The target was an acyl carrier protein from Paenibacillus.

Target sequence: MNQNNLSQDINIIRELISSLSEPSRSIDSITTELAIENDLGIDSLQFIRFILEAEERLNRNIFNVENIAEIVTVGDIFELIQK

Starting nanobody (VHH), numbered sequentially rather than by an antibody scheme: QVQLVESGGGSVQAGGSLRLSCAASGYDFRILIAGWFRQAPGKEREGVAALNVRGGITYYADSVKGRFTVSLDNAKNTVYLQMNSLKPEDTALYYCAAHVEEYDDSGNLISSSYWGQGTQVTVSA

Computed backbone of the complex, before any changes:
Amino acid sequence: MNQNNLSQDINIIRELISSLSEPSRSIDSITTELAIENDLGIDSLQFIRFILEAEERLNRNIFNVENIAEIVTVGDIFELIQK
Amino acid sequence: QVQLVESGGGSVQAGGSLRLSCAASGYDFRILIAGWFRQAPGKEREGVAALNVRGGITYYADSVKGRFTVSLDNAKNTVYLQMNSLKPEDTALYYCAAHVEEYDDSGNLISSSYWGQGTQVTVSA
């Protein structure tokens, strides 16, 4: 994946996280250290929505049983899309 | 490859009930997560109910708690949404979606996400 496609994929992820956060956050405030549940308030139903919509929008199957269990922060997701 | 086909949508008066079905078909796959999502005209798609097969844990949007029940028949690979006490605001196109474990062309175990085409639910006052 080249740098331009990666930047587009990262922006898609930030948009999804921004819209799913509780309370909602601007895209610019979505930084890598933020925890999906504890910092962003994305509960289990919203995280399931995130997984499914992310793979639809990216047109990539990046999530699996092993890596889903390891996702804690936004940075963990960005590492998956860079692989 | 897996296909999801929704059925059971239709028109009903407020206070009525509907049961949606989502039949997953394919070769050598296992449902890990399944859920129902809906989209009303002019609105964003929202989560309605979901089930994590591991542990049998269910999740519901606040707006449907106590009225809707999600379930899975593993033997039939079919996800259900029982909708009771329907309200006009439940009118939407309802999508089934699933995250599954399956094998790729090389025989490797992978996970994939699939969406159905949607089934219309219309609740009149």
């Amino acid at each position: 994946m080249n740098q331009n496609n990666l930047s587009q994929d990262i922006n898609i992820i930030r948009e999804l996280i921004s819209s799913l956060s509780e309370p909602s956050r601007s895209i610019d405030s979505i930084t890598t250290e933020l925890a999906i549940e504890n910092d962003l308030g994305i509960d289990s139903l919203q995280f399931i929505r995130f997984i499914l919509e992310a793979e639809e929008r990216l047109n990539r199957n990046i999530f699996n049983v092993e890596n889903i269990a390891e996702i804690v922060t936004v940075g963990d997701i960005f590492e998956l899309i860079q692989k | 490859q897996v296909q999801l086909v929704e059925s059971g949508g239709g028109s009903v008066q407020a206070g009525g009930s509907l049961r949606l079905s989502c039949a997953a078909s394919g070769y050598d796959f296992r449902i890990l997560i399944a859920g129902w999502f809906r989209q009303a005209p002019g609105k964003e798609r929202e989560g309605v109910a979901a089930l994590n097969v591991r542990g049998g844990i269910t999740y519901y949007a606040d707006s449907v708690k106590g009225r809707f029940t999600v379930s899975l028949d593993n033997a039939k690979n079919t996800v259900y949404l029982q909708m009771n006490s329907l309200k006009p605001e439940d009118t939407a196109l309802y999508y089934c979606a699933a995250h599954v474990e399956e094998y790729d062309d090389s025989g490797n175990l992978i996970s994939s996400s699939y969406w159905g085409q949607g089934t219309q639910v219309t609740v009149s006052a």

All structures and binding effects described here were computed, and none was measured.

The first step made the mutation S113T in the binder's CDR3, where the serine lay against target residues L52 and E55 and hydrogen-bonded to E55. The modelled interaction got weaker, and the variant could not be placed reliably on the target. Threonine keeps the hydroxyl but adds a methyl group, which may have crowded a close-fitting site. The starting design remained the running best.

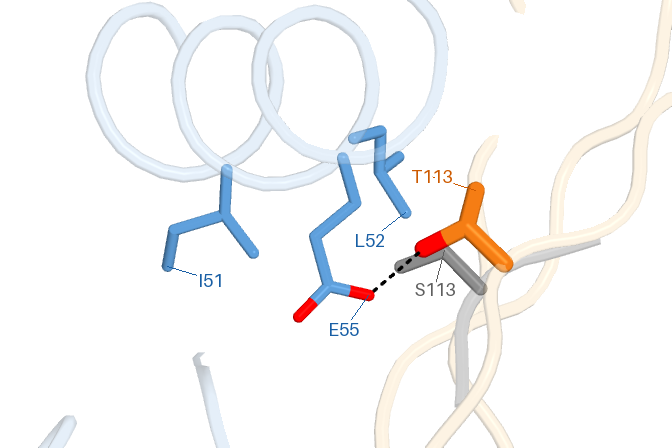
Close-up of S113T, with the old side chain in gray, the new one in orange and target residues I51, L52 and E55 in blue. In every panel, a dashed line is a polar contact in that particular model; the discussion ignores those that don't recur across predictions.

S111T made the same exchange at a nearby CDR3 serine, which rested against the target's N64. The predicted effect was negative, and the mutation was dropped. No dependable binding geometry emerged, but a branched side chain may have been hard to accommodate in this part of the loop.

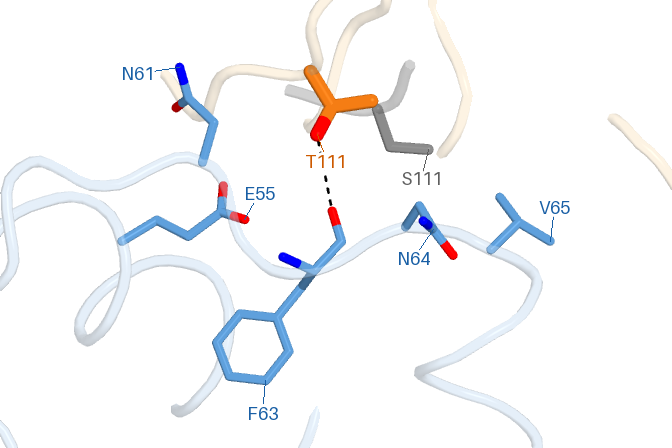
S111T, shown with target residues E55, N61, F63, N64 and V65.

Y59F and S112Y were then made together. In CDR2, Y59 contacted target residues S44, L45 and I48, while S112 in CDR3 only grazed E55 and N61. The pair was expected to reduce affinity and was discarded. With the binding mode uncertain, the loss of a hydroxyl at position 59 could not be separated from the added bulk at 112.

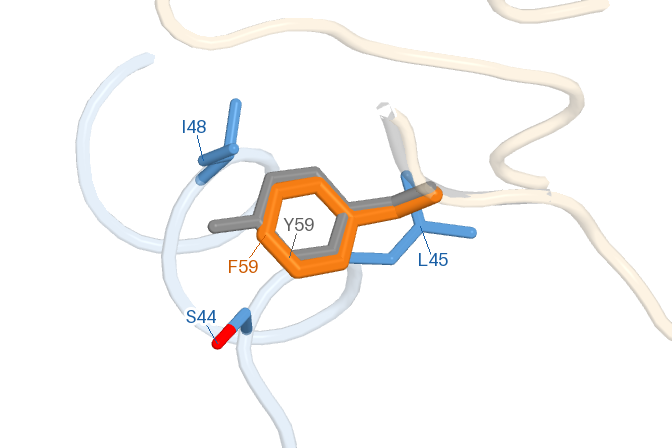
Y59F laid onto the earlier design's pose, with target residues S44, L45 and I48.

H99T replaced a CDR3 histidine that leaned on the target's F63 and hydrogen-bonded to its backbone. This was predicted to be damaging, so histidine stayed. The variant had no well-defined placement, though threonine was plausibly too short to reach that backbone or to cover the surface that the ring had.

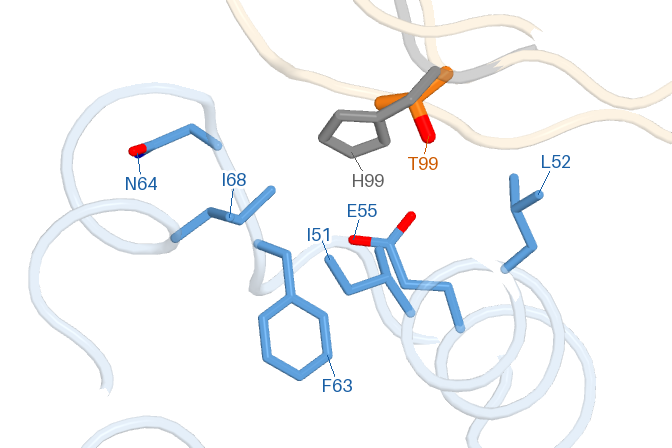
H99T among target residues I51, L52, E55, F63, N64 and I68.

The next step combined R54E in CDR2 with D105S in CDR3. Neither original residue touched the target consistently. The modelled interaction got stronger, and this variant became the running best. E54 only brushed the target's V65, and S105 made no lasting contact, so the contacts did not explain the gain, and neither mutation could be credited alone.

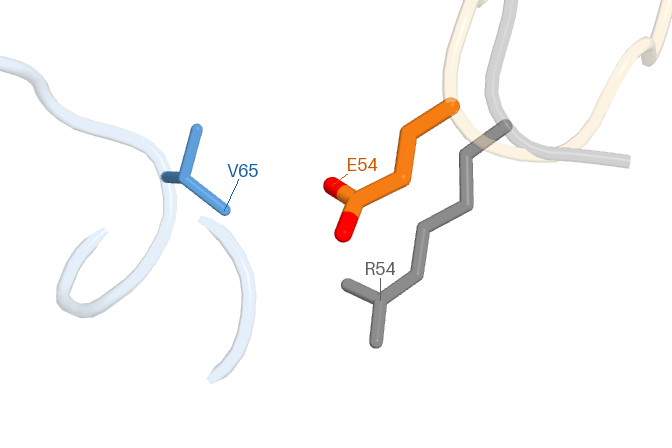
R54E, shown with target residue V65.

On this new background, S113D altered the serine that touched and hydrogen-bonded to the target's E55. The predicted effect was strongly negative, and serine was retained. The complex could not be modelled with confidence. A likely reason is that aspartate placed a negative charge beside the glutamate while removing a hydroxyl able to donate a hydrogen bond to it.

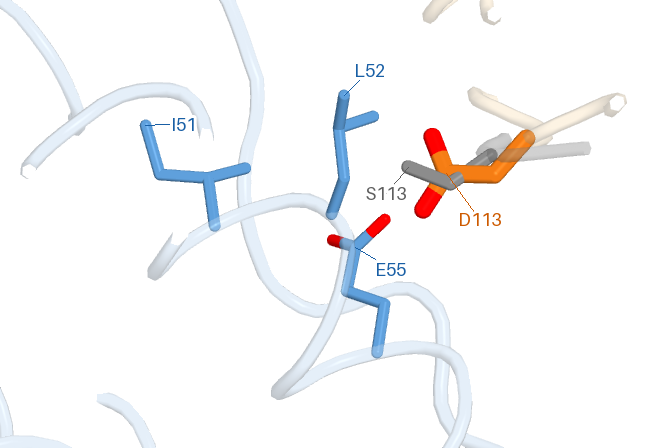
S113D, shown with target residues I51, L52 and E55.

E54R and T58A, both in CDR2, restored arginine where glutamate had skimmed the target's V65 and shortened a threonine with no persistent target contact. Together they were expected to hurt, and neither was kept. R54 also skimmed V65, and A58 remained uninvolved. The result was compatible with a preference for glutamate at position 54, although T58A could equally have been responsible.

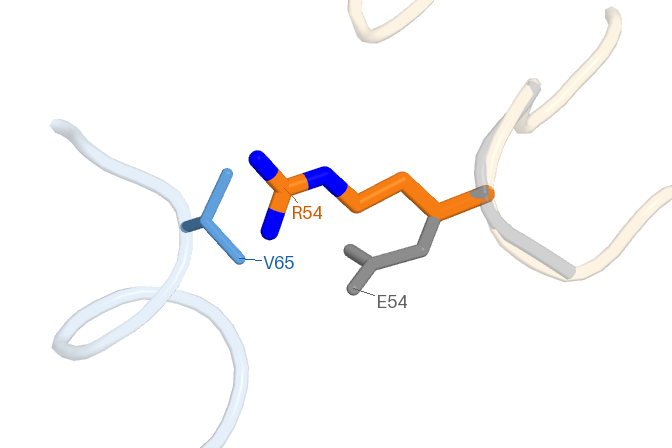
E54R beside target residue V65.

Y59F was next paired with S113K. The tyrosine lay across target residues S44, L45 and I48, and the serine was hydrogen-bonded to E55. The modelled interaction got much weaker, leaving the running best unchanged, and no reliable arrangement was found. Lysine might seem a natural partner for E55, but it was perhaps too long for a site suited to serine. A contribution from Y59F could not be excluded.

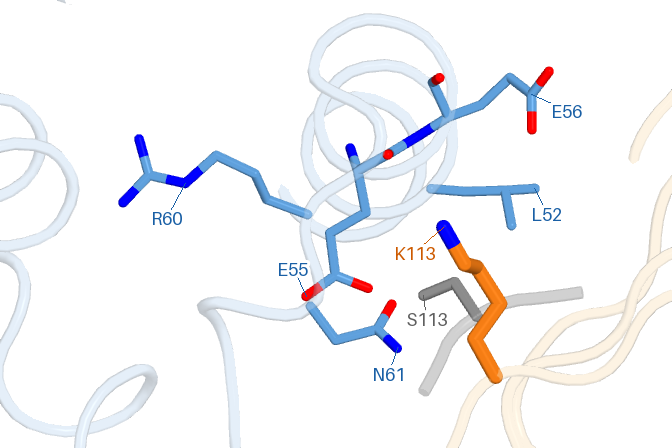
S113K, shown with target residues L52, E55, E56, R60 and N61.

In CDR1, I33A trimmed an isoleucine that sat against the target's I48. The mutation was predicted to be severely damaging and was rejected. The variant lacked a trustworthy pose. Alanine's lone methyl group probably could not reach I48, suggesting that hydrophobic contact here mattered to the whole interface.

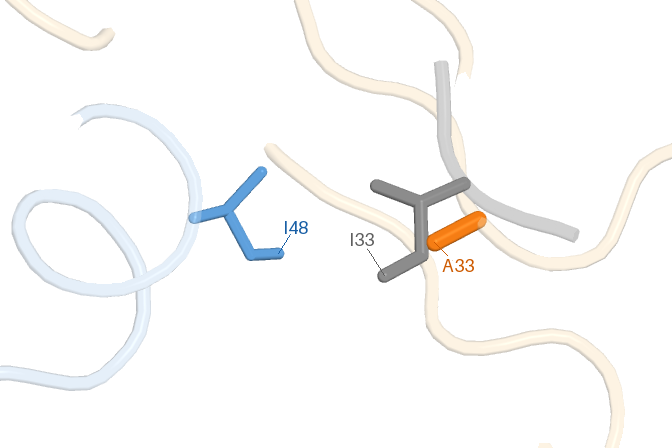
I33A, shown with target residue I48.

L32I in CDR1 and S111G in CDR3 came next. The leucine had been in contact with the target's V65, and the serine with the adjacent N64. This combination was expected to enhance affinity greatly, and it became the running best. I32 kept the V65 contact, while G111 lightly touched target residues E55, N61, F63 and N64. Having no side chain, glycine may have let the loop settle more comfortably, which would fit the earlier result with the bulkier threonine. Isoleucine may also have fitted V65 better, and the two effects were not separated.

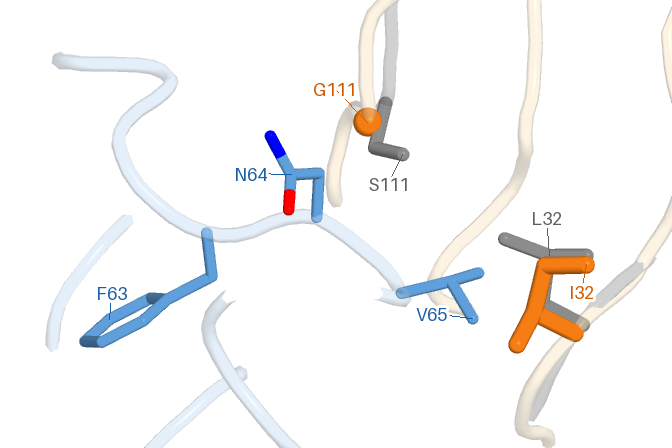
S111G and L32I, shown with target residues F63, N64 and V65.

A97G removed the methyl group from a residue at the base of CDR3 that pressed on the target's L52. The predicted effect was positive, and the mutation was carried forward. G97 made only marginal contact with L52, and the binder's framework residue W115 lost its hydrogen bond to the L52 backbone. These losses did not account for an improvement. Extra room or backbone freedom may have helped the neighbouring residues to settle.

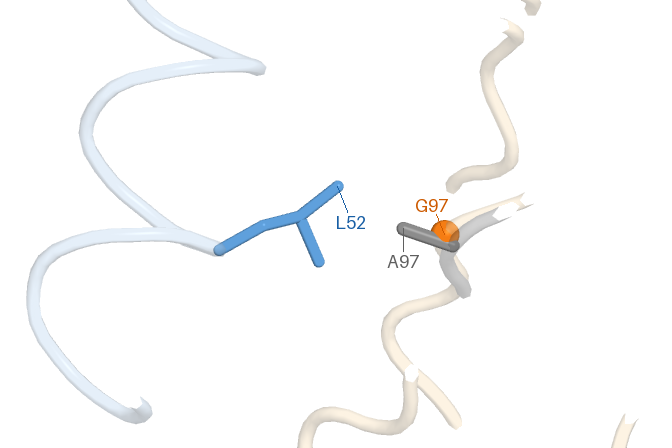
A97G beside target residue L52.

S113Y put an aromatic ring in place of the serine, which in the running best touched target residues L52 and E55 and hydrogen-bonded to the latter. The mutation was expected to reduce affinity sharply and was set aside. No convincing bound arrangement was obtained. Since threonine, aspartate and tyrosine had each been unfavorable alone, the simplest inference was that the site needed serine's combination of small size and a hydroxyl.

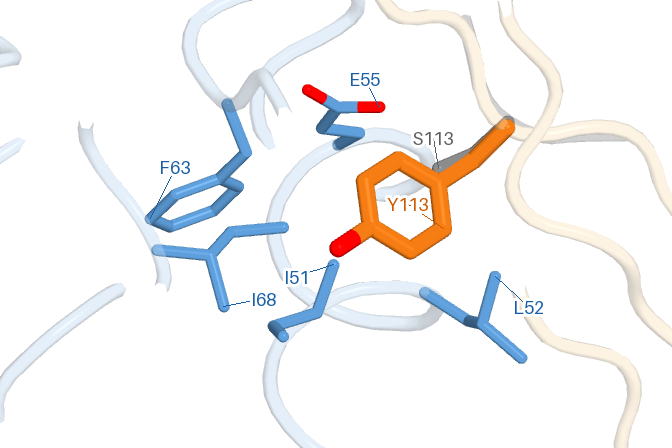
S113Y laid onto the earlier design's pose, with target residues I51, L52, E55, F63 and I68.

I33V shortened the CDR1 side chain resting on the target's I48 by a single carbon. It was predicted to be tolerated but offered no clear advantage, so the running best kept isoleucine. Valine still reached I48, and the binder's H99 gained contact with the target's I51. Unlike alanine, valine apparently preserved enough hydrophobic surface.

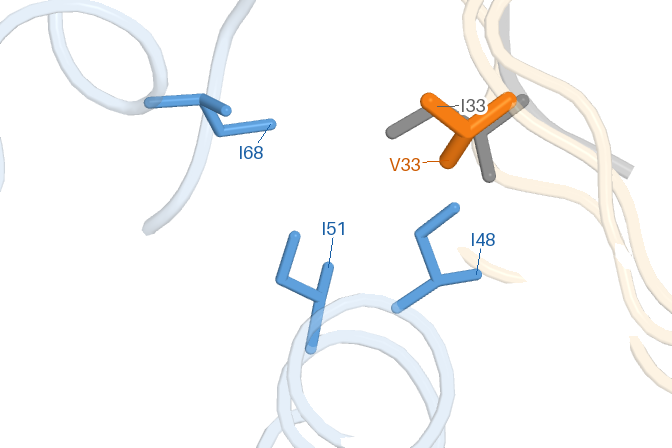
I33V, shown with target residues I48, I51 and I68.

E54N and I110S changed binder residues at the fringe of the interface, where E54 lightly touched the target's V65 and I110, in CDR3, grazed its N61. The modelled interaction got weaker, and both mutations were dropped. Neither new residue held a steady contact, although the binder's W115 recovered its hydrogen bond to the target's L52 backbone. Losing the glutamate had again accompanied a setback, but again alongside another mutation. The W115 bond, lost in a favorable step and regained in an unfavorable one, seemed not to be decisive.

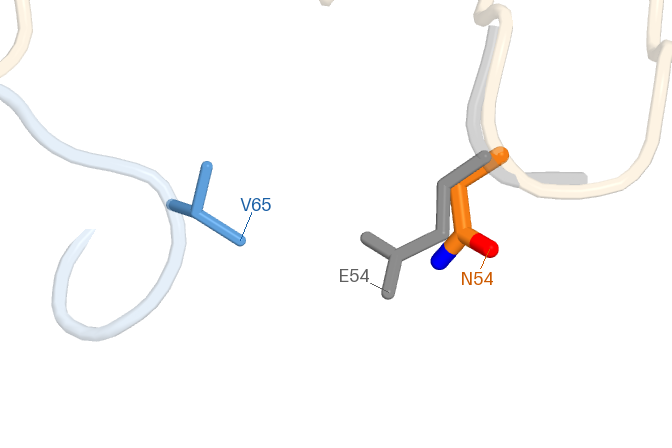
E54N, shown with target residue V65.

A50I was made together with G97P. The CDR2 alanine lay against the target's I48, and the CDR3 glycine just reached its L52. The pair was predicted to be highly damaging and was not adopted. The variant's position on the target was uncertain. Isoleucine may have overfilled the space beside I48, or proline may have distorted the backbone entering CDR3, and either could have sufficed.

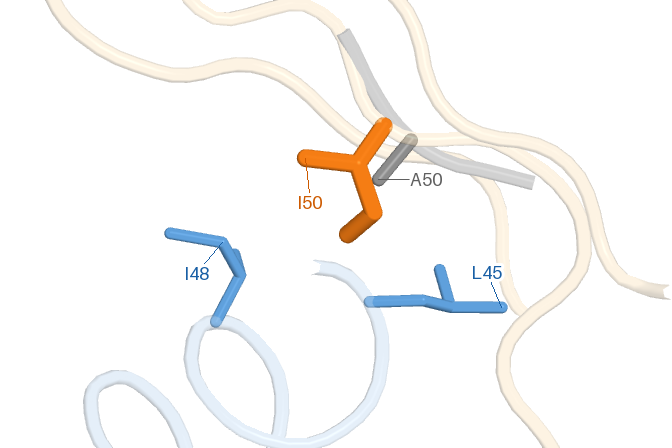
A50I, shown with target residues L45 and I48.

A98L enlarged a CDR3 residue that had only glancing contact with the target's L52. The predicted effect was essentially neutral, and the running best stood. Leucine engaged L52 no more closely, suggesting that its bulk lay largely outside the interface. Meanwhile the binder's H99 gained contact with the target's I51 and lost a hydrogen bond to E55 that it had made in the running best.

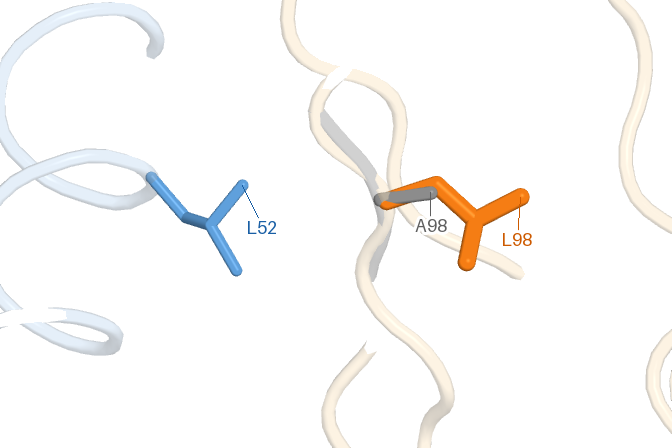
A98L beside target residue L52.

I33Y introduced a larger, aromatic side chain where the CDR1 isoleucine met the target's I48. It was predicted to be advantageous and entered the running best. Y33 kept the I48 contact and extended to the target's I68. The binder's H99 again traded its E55 hydrogen bond for contact with I51, but the same exchange had brought no net benefit with A98L. Wider hydrophobic coverage was therefore the likelier explanation, and it fitted the whole series, in which alanine seemed too small and valine about as good as isoleucine.

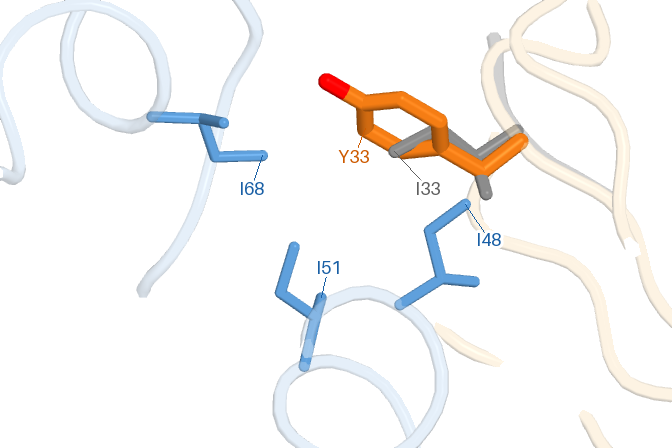
I33Y, shown with target residues I48, I51 and I68.

Y59K exchanged the CDR2 tyrosine spanning target residues S44, L45 and I48 for a flexible, positively charged residue. The modelled interaction got far weaker, and tyrosine was kept. K59 formed a salt bridge with the target's D43 and still touched L45, but no longer lay against S44 or I48. The binder's A50 also shifted its contact from I48 to L45. A salt bridge, probably exposed to solvent, seemed a poor substitute for the packing lost around I48.

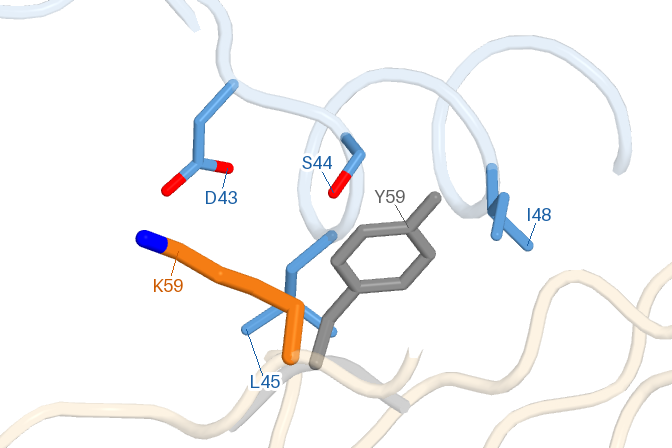
Y59K, shown with target residues D43, S44, L45 and I48.

The best design overall was the one produced by the I33Y step, carrying L32I, I33Y, R54E, A97G, D105S and S111G. Its modelled interaction was much stronger than that of the starting nanobody, and its interface was predicted with confidence.

Final sequence: QVQLVESGGGSVQAGGSLRLSCAASGYDFRIIYAGWFRQAPGKEREGVAALNVEGGITYYADSVKGRFTVSLDNAKNTVYLQMNSLKPEDTALYYCGAHVEEYDSSGNLIGSSYWGQGTQVTVSA

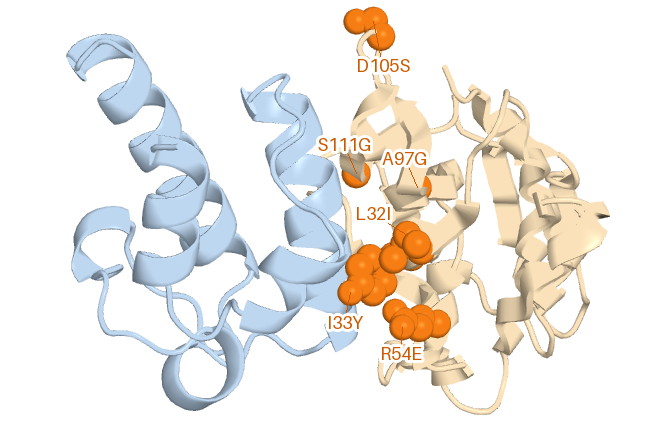
The whole final complex, with the target in pale blue, the binder in pale orange and the side chains that differ from the start as orange spheres.

Taken together, the predictions favored a binder that covered the hydrophobic residues of this mostly helical site. Binder position 33 needed a substantial hydrophobic or aromatic side chain, and tyrosine, reaching both I48 and I68 of the target, did best. The binder's Y59 and small A50 also surrounded I48, while I32 covered the target's V65. From the framework, F37 lay against target residues R49 and L52, W115 met L52, E53 and E56, and R45 made a backbone hydrogen bond to R49 and a salt bridge with E56, although these binder positions were never varied.

In CDR3, the predictions favored histidine at 99, hydrogen-bonded to the target's F63 backbone, and serine at 113, hydrogen-bonded to its E55. Glycine was preferred at 97. Glycine at 111 and glutamate at 54 were also associated with gains, but only in paired mutations. The changes to avoid were bulk or charge at 113, threonine at 99 or 111, truncation to alanine at 33, and giving up the ring at 59 for a lysine salt bridge.